Scientist: The target is PTS lactose/cellobiose transporter subunit IIA: MEASKNGADKLNELSMNILVHAGNARNFMVQGLQIVETENNYNKAEKLMDKAHKEIVVAHGLQTETLQKEAMGRSIRYSVLFCHAQDTLMTAQSEILIAKHLIKLCKSKSIKEKSDIHD

The starting nanobody, numbered sequentially, is: QVQLVESGGALVQPGGSLRLSCAASGFTADVLWARWYRQAPGKEREWVAGISYVTGNTKYEDSVKGRFTISRDDARNTVYLQMNSLKPEDTAVYYCAKLGLDEDFRTSEYWGQGTQVTVSS

All changes in binding are computed from predicted structures, not measured.

The first candidate is D30L+D102N. Binder D30, in CDR1, hydrogen-bonds to target H53 and touches V57, while D102, in CDR3, grazes H53. What happens?

Colleague: The pair is predicted to weaken binding greatly. No reliable pose emerges, so the cause is unclear.

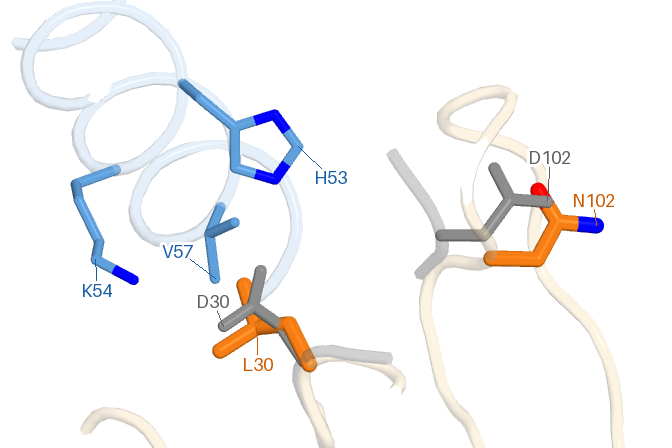
D30L+D102N is overlaid on the earlier pose near target H53, K54 and V57, with old side chains gray, new ones orange and target residues blue. In every panel, a dashed line is a polar contact in that particular model; the discussion ignores those that don't recur across predictions.

Scientist: What about R106E+T107Y+E109D, at three CDR3 positions without stable target contacts?

Colleague: It is predicted to boost binding and becomes the reference, the design we build on. Y107 hydrogen-bonds to target H60 and Q63 and rests against H60 and T64. The other two make no steady contact, so tyrosine's longer reach may explain the gain, though these swaps aren't separated.

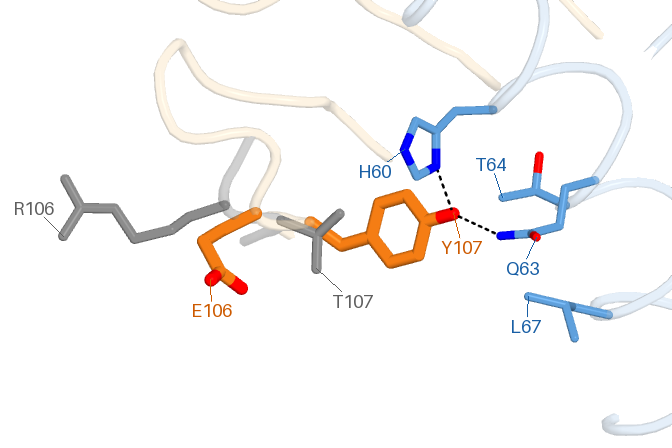
T107Y+R106E is shown with target H60, Q63, T64 and L67.

Scientist: In CDR3, L101 touches target V57 and H60, and F105 sits against target H53, I56, Q93, I96 and L97. How does L101V+F105L fare?

Colleague: It is computed to be unfavorable. Valine loses H60, and leucine loses I96 despite adding a backbone hydrogen bond to Q93. The smaller side chains probably cover the helices less fully.

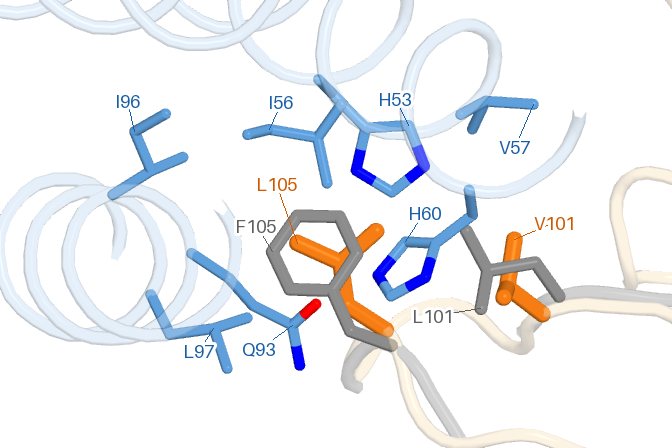
L101V+F105L appears with target H53, I56, V57, H60, Q93, I96 and L97.

Scientist: And G100A+L101I? Binder G100 has no stable contact, while L101 lies on target V57 and H60.

Colleague: This is predicted to strengthen binding and becomes the reference. I101 keeps the same partners and A100 gains none, so contacts don't explain it. Alanine and a beta-branched isoleucine might stiffen the loop.

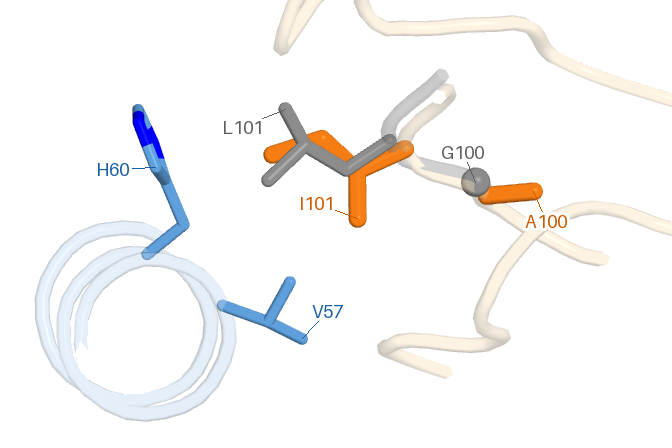
G100A+L101I is drawn with target V57 and H60.

Scientist: Take L32Q+W33A in CDR1. L32 touches target H60; W33 hydrogen-bonds to target T64 and lies against E65 and Q68.

Colleague: That is predicted to diminish binding sharply. Q32 hydrogen-bonds to the target backbone at V57 and G61, but A33 holds no contact. The new bonds probably can't replace the lost nonpolar surface.

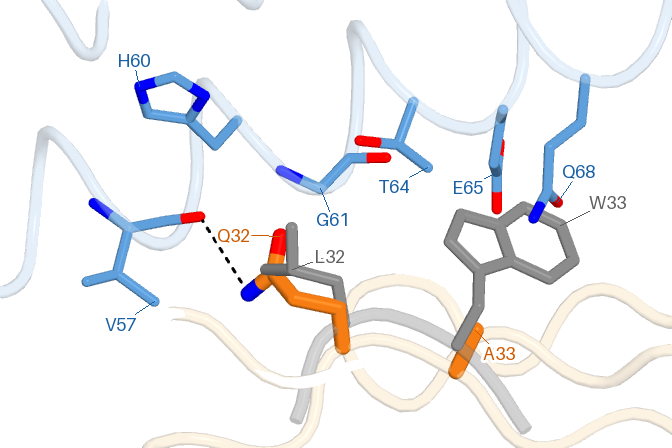
L32Q+W33A is shown with target V57, H60, G61, T64, E65 and Q68.

Scientist: What of N57S+E103I? N57, in CDR2, hydrogen-bonds to target E65, and binder E103 brushes target H53, L97 and K100.

Colleague: It is predicted to be harmless but no real gain, so the reference stays. S57 only grazes E65, while I103 settles against H53. The changes may cancel, or both may matter little.

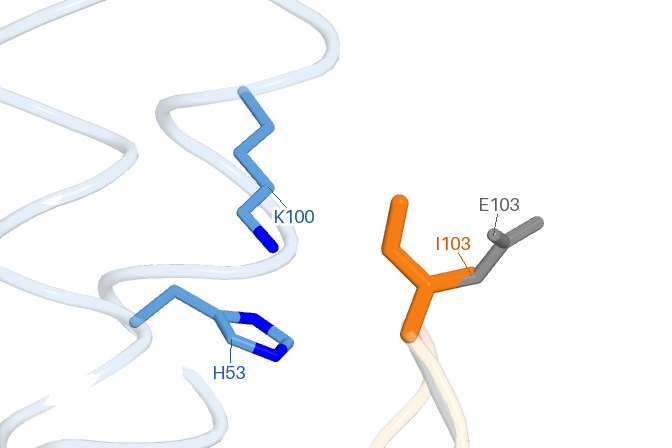
E103I appears with target H53 and K100.

Scientist: Suppose we take L32Q+E103H, where the leucine meets target H60 and the glutamate skims target H53, L97 and K100.

Colleague: The combination is computed to be strongly unfavorable. H103 keeps those faint contacts. Q32 still meets H60 and bonds to the target's G61 backbone, but binder Y107 loses its bond to Q63. With both L32Q candidates faring badly, this spot probably prefers a nonpolar side chain.

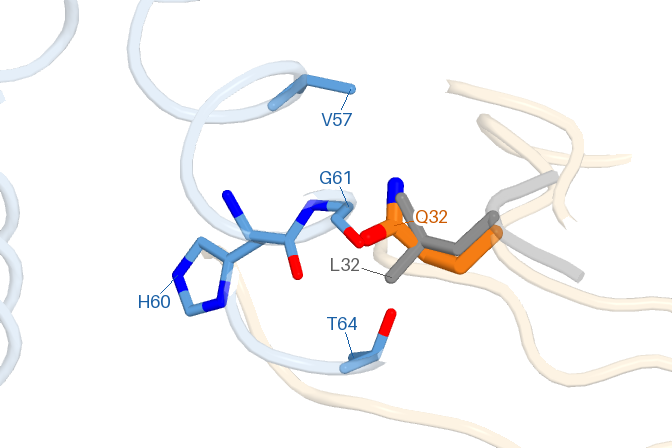
L32Q is drawn with target V57, H60, G61 and T64.

Scientist: How about R35H+Y107F? Binder R35 grazes target Q68, and Y107 bonds to target H60 and Q63 while touching T64.

Colleague: These swaps are predicted to be harmful. H35 still grazes Q68, and F107 stays on H60 but loses T64 and both hydrogen bonds. That suggests tyrosine's hydroxyl matters, although R35H may contribute.

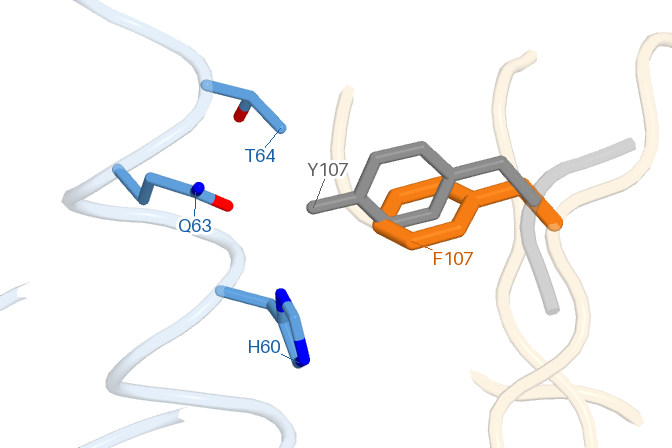
Y107F is shown with target H60, Q63 and T64.

Scientist: Binder D30 rests on target V57, and F105 on target H53, I56, Q93 and L97. What does D30L+F105S do?

Colleague: It is predicted to weaken binding severely, leaving no trustworthy pose. Losing a ring that spans two stretches of helix is a plausible cause, but D30L also features in an earlier large loss.

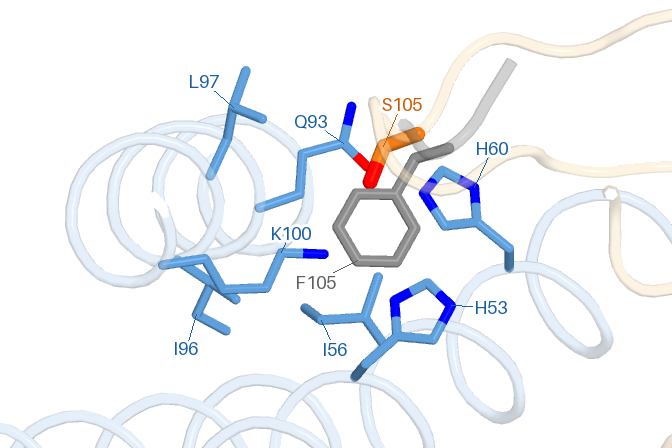
F105S appears with target residues including H53, I56, Q93 and L97.

Scientist: And I101S+Y107S? The isoleucine covers target V57 and H60, and the tyrosine engages target H60, Q63 and T64.

Colleague: This pair is predicted to be very harmful. Neither serine makes a lasting contact, and binder F105 loses target L97. Serine is probably too small to fill the space around H60.

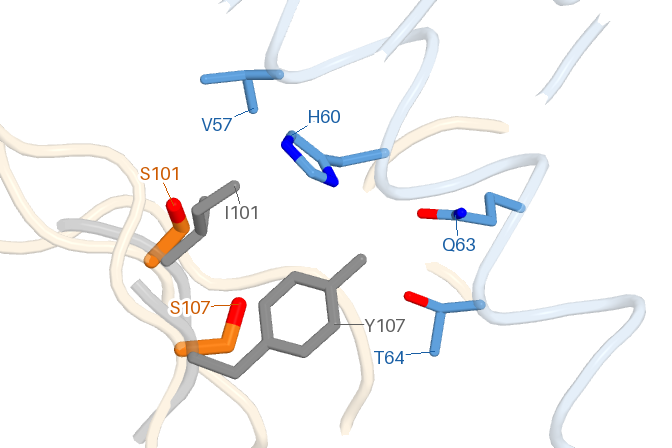
I101S+Y107S is drawn with target V57, H60, Q63 and T64.

Scientist: Consider R35G+V54A. Binder R35 brushes target Q68, while V54, in CDR2, sits on target V58 and G61.

Colleague: It is computed to be highly unfavorable. G35 has no steady contact, A54 trades target V58 for L62, and binder W33 loses its hold on target T64 and E65. Trimming these side chains may unsettle the tryptophan.

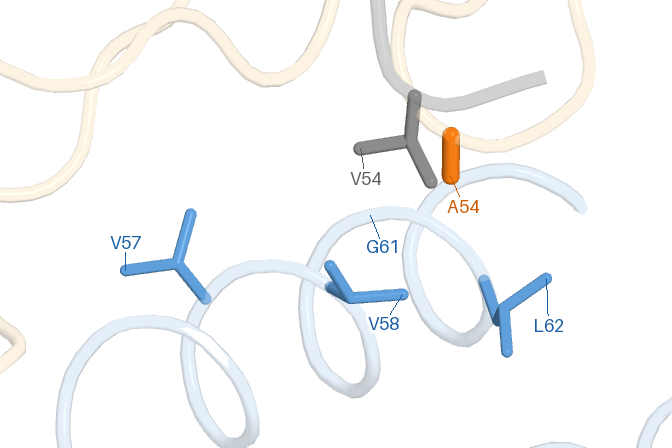
V54A is shown with target V57, V58, G61 and L62.

Scientist: What about R35S+L99Y, changing that arginine near target Q68 and a CDR3 leucine lying on target T64?

Colleague: Together they are predicted to diminish binding. S35 grazes Q68 and Y99 still meets T64, but binder W33 loses its hydrogen bond to T64. The cost may be indirect, and neither swap is isolated.

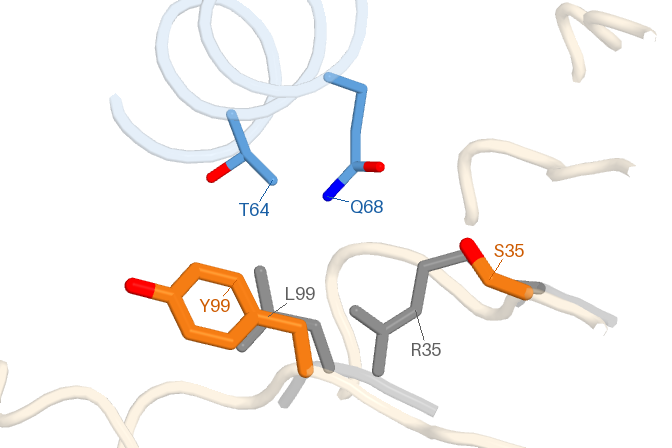
R35S+L99Y appears with target T64 and Q68.

Scientist: Now N57S+Y107P+D109E. Binder N57 bonds to target E65, Y107 bonds to target H60 and Q63, and D109 has no stable partner.

Colleague: The trio is predicted to weaken binding markedly. S57 skims E65, P107 and E109 hold nothing, and binder W33 loses target T64, E65 and Q68. Proline removes the aromatic ring and may also distort CDR3.

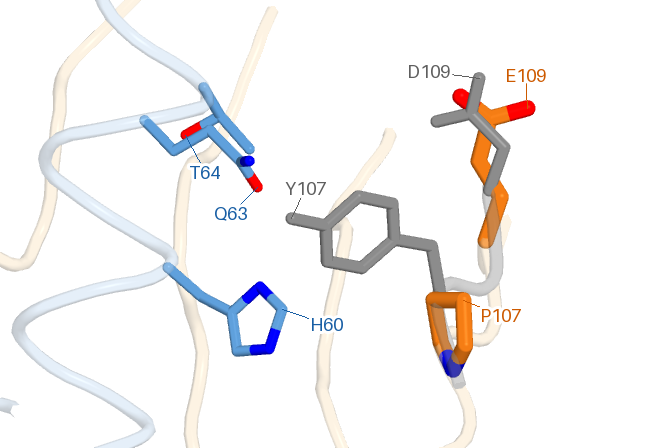
Y107P+D109E is drawn with target H60, Q63 and T64.

Scientist: How does D104N+Y107T compare? Binder D104 lightly touches target L97, and Y107 engages target H60, Q63 and T64.

Colleague: It is computed to be unfavorable. N104 only brushes target L97 and H101, and T107 has no steady contact. Threonine has a hydroxyl but apparently lacks the reach to use it here.

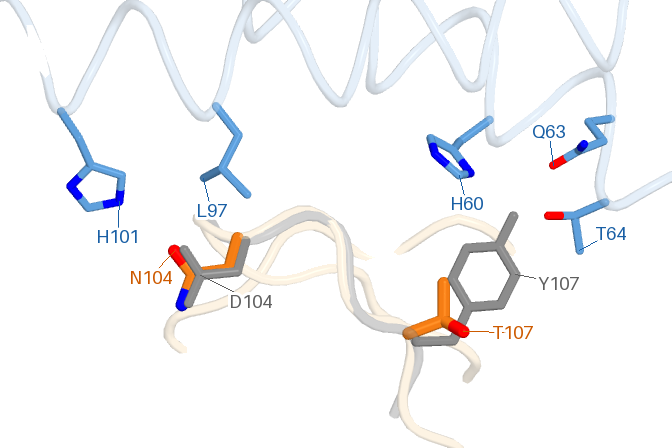
D104N+Y107T is shown with target H60, Q63, T64, L97 and H101.

Scientist: And D30K+F105S+Y107Q? On the target, the aspartate touches V57; the phenylalanine H53, I56, Q93 and L97; and the tyrosine H60, Q63 and T64.

Colleague: This candidate is predicted to diminish binding greatly. K30 still touches V57, but S105 keeps only Q93, and Q107 only a hydrogen bond to H60. Polar replacements probably can't supply the packing of two aromatic rings.

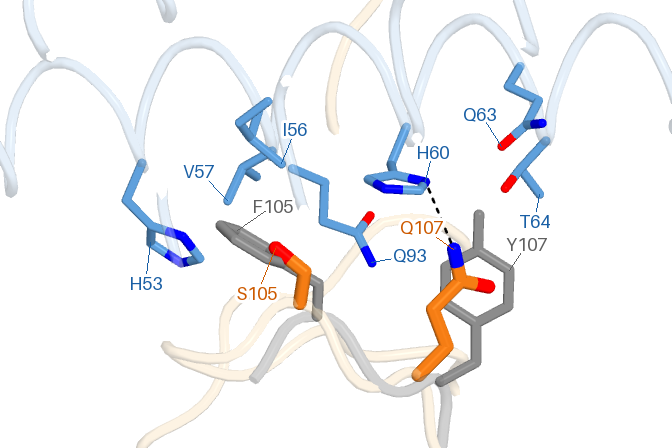
F105S+Y107Q appears with target H53, I56, V57, H60, Q63, T64 and Q93.

Scientist: Y107T+D109E restores two starting residues. Y107 contacts target H60, Q63 and T64, while D109 has no steady partner. What follows?

Colleague: The reversal is predicted to be harmful. Neither new residue holds the target, and binder W33 loses its bond to T64 and its packing on Q68. This again points to tyrosine as the likely source of the earlier gain.

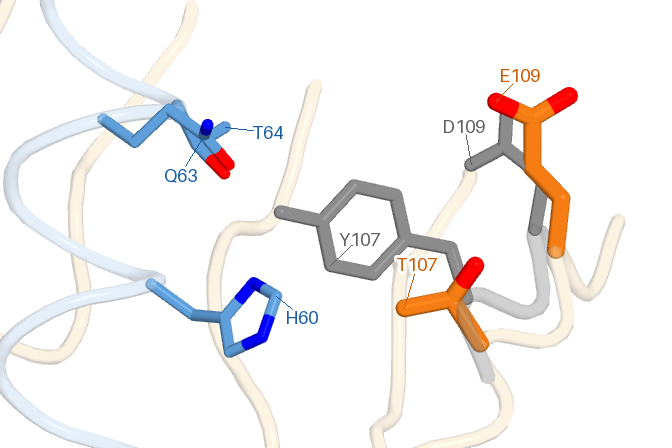
Y107T+D109E is drawn with target H60, Q63 and T64.

Scientist: What about A29L+N57D? A29, in CDR1, has no stable contact, and binder N57 hydrogen-bonds to target E65.

Colleague: It is predicted to be helpful and becomes the reference. Neither new residue steadily touches the target. However, binder L32 gains target G61, while W33 adds packing on target T64 and a bond to the G61 backbone. CDR1 may sit more snugly, though which swap helps is unresolved.

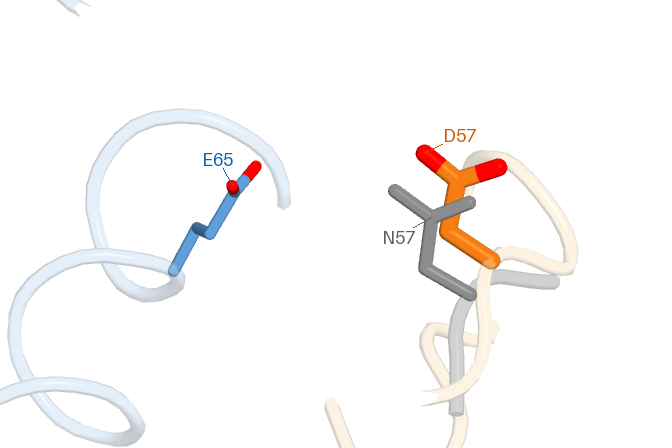
N57D is shown with target E65.

Scientist: Take D30L+W33H. Binder D30 touches target V57, while W33 bonds to target G61 and T64 and lies across T64, E65 and Q68.

Colleague: That is computed to be very unfavorable. L30 keeps V57. H33 touches T64 and bonds to Q68, but loses E65 and both of tryptophan's hydrogen bonds. The smaller ring probably covers too little helix, though D30L may share the blame.

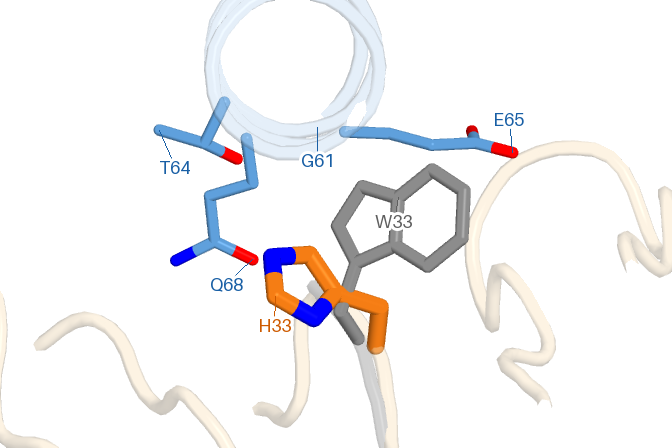
W33H appears with target G61, T64, E65 and Q68.

Scientist: And L32R+F105P? The leucine rests on target H60 and G61, the phenylalanine on target H53, I56, Q93 and L97.

Colleague: These are predicted to weaken binding drastically, with no dependable pose to inspect. Arginine may force a charge into a tight spot, while proline removes aromatic packing and constrains the loop.

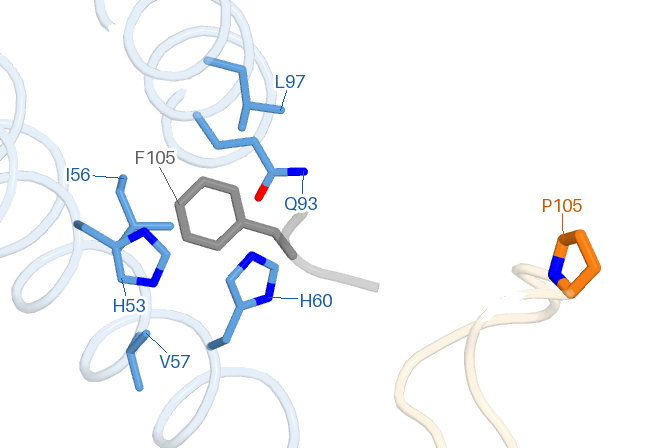
F105P is overlaid on the earlier pose with target H53, I56, V57, H60, Q93 and L97.

Scientist: Which design comes out best?

Colleague: The one carrying A29L+N57D+G100A+L101I+R106E+T107Y+E109D, which is predicted to bind far better than the start: QVQLVESGGALVQPGGSLRLSCAASGFTLDVLWARWYRQAPGKEREWVAGISYVTGDTKYEDSVKGRFTISRDDARNTVYLQMNSLKPEDTAVYYCAKLAIDEDFEYSDYWGQGTQVTVSS

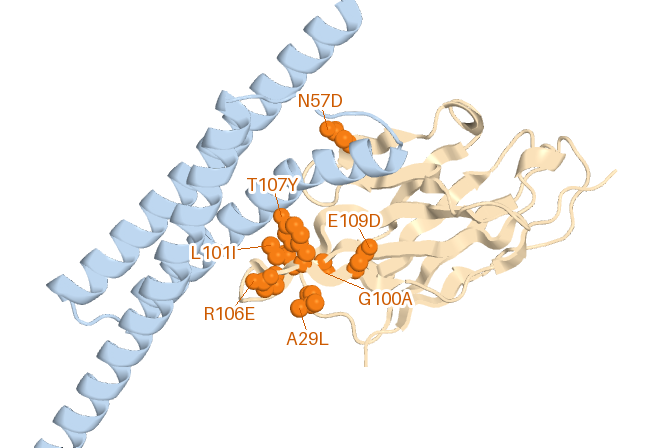
The final complex shows the target in pale blue and the binder in pale orange, with side chains changed from the start as orange spheres.

Scientist: So what does this target want from a binder?

Colleague: The predictions favor three aromatic anchors on its helices: F105 against target H53, I56, Q93 and L97; Y107, hydrogen-bonding to target H60 and Q63; and W33 along target G61, T64, E65 and Q68. Around them, they favor the binder's aliphatic L32, V54, L99 and I101, covering the target from V57 to T64. At the edge, binder R35 and W47 hydrogen-bond to target Q68, and K59 and D62 form salt bridges with target E65 and R74, respectively.

They disfavor shrinking the anchors, putting proline at binder 105 or 107, and making 32 or 101 polar. Keeping binder D30 and R35 also looks prudent, since every candidate replacing either loses ground. All swaps come in combinations, so these preferences for single positions remain inferences.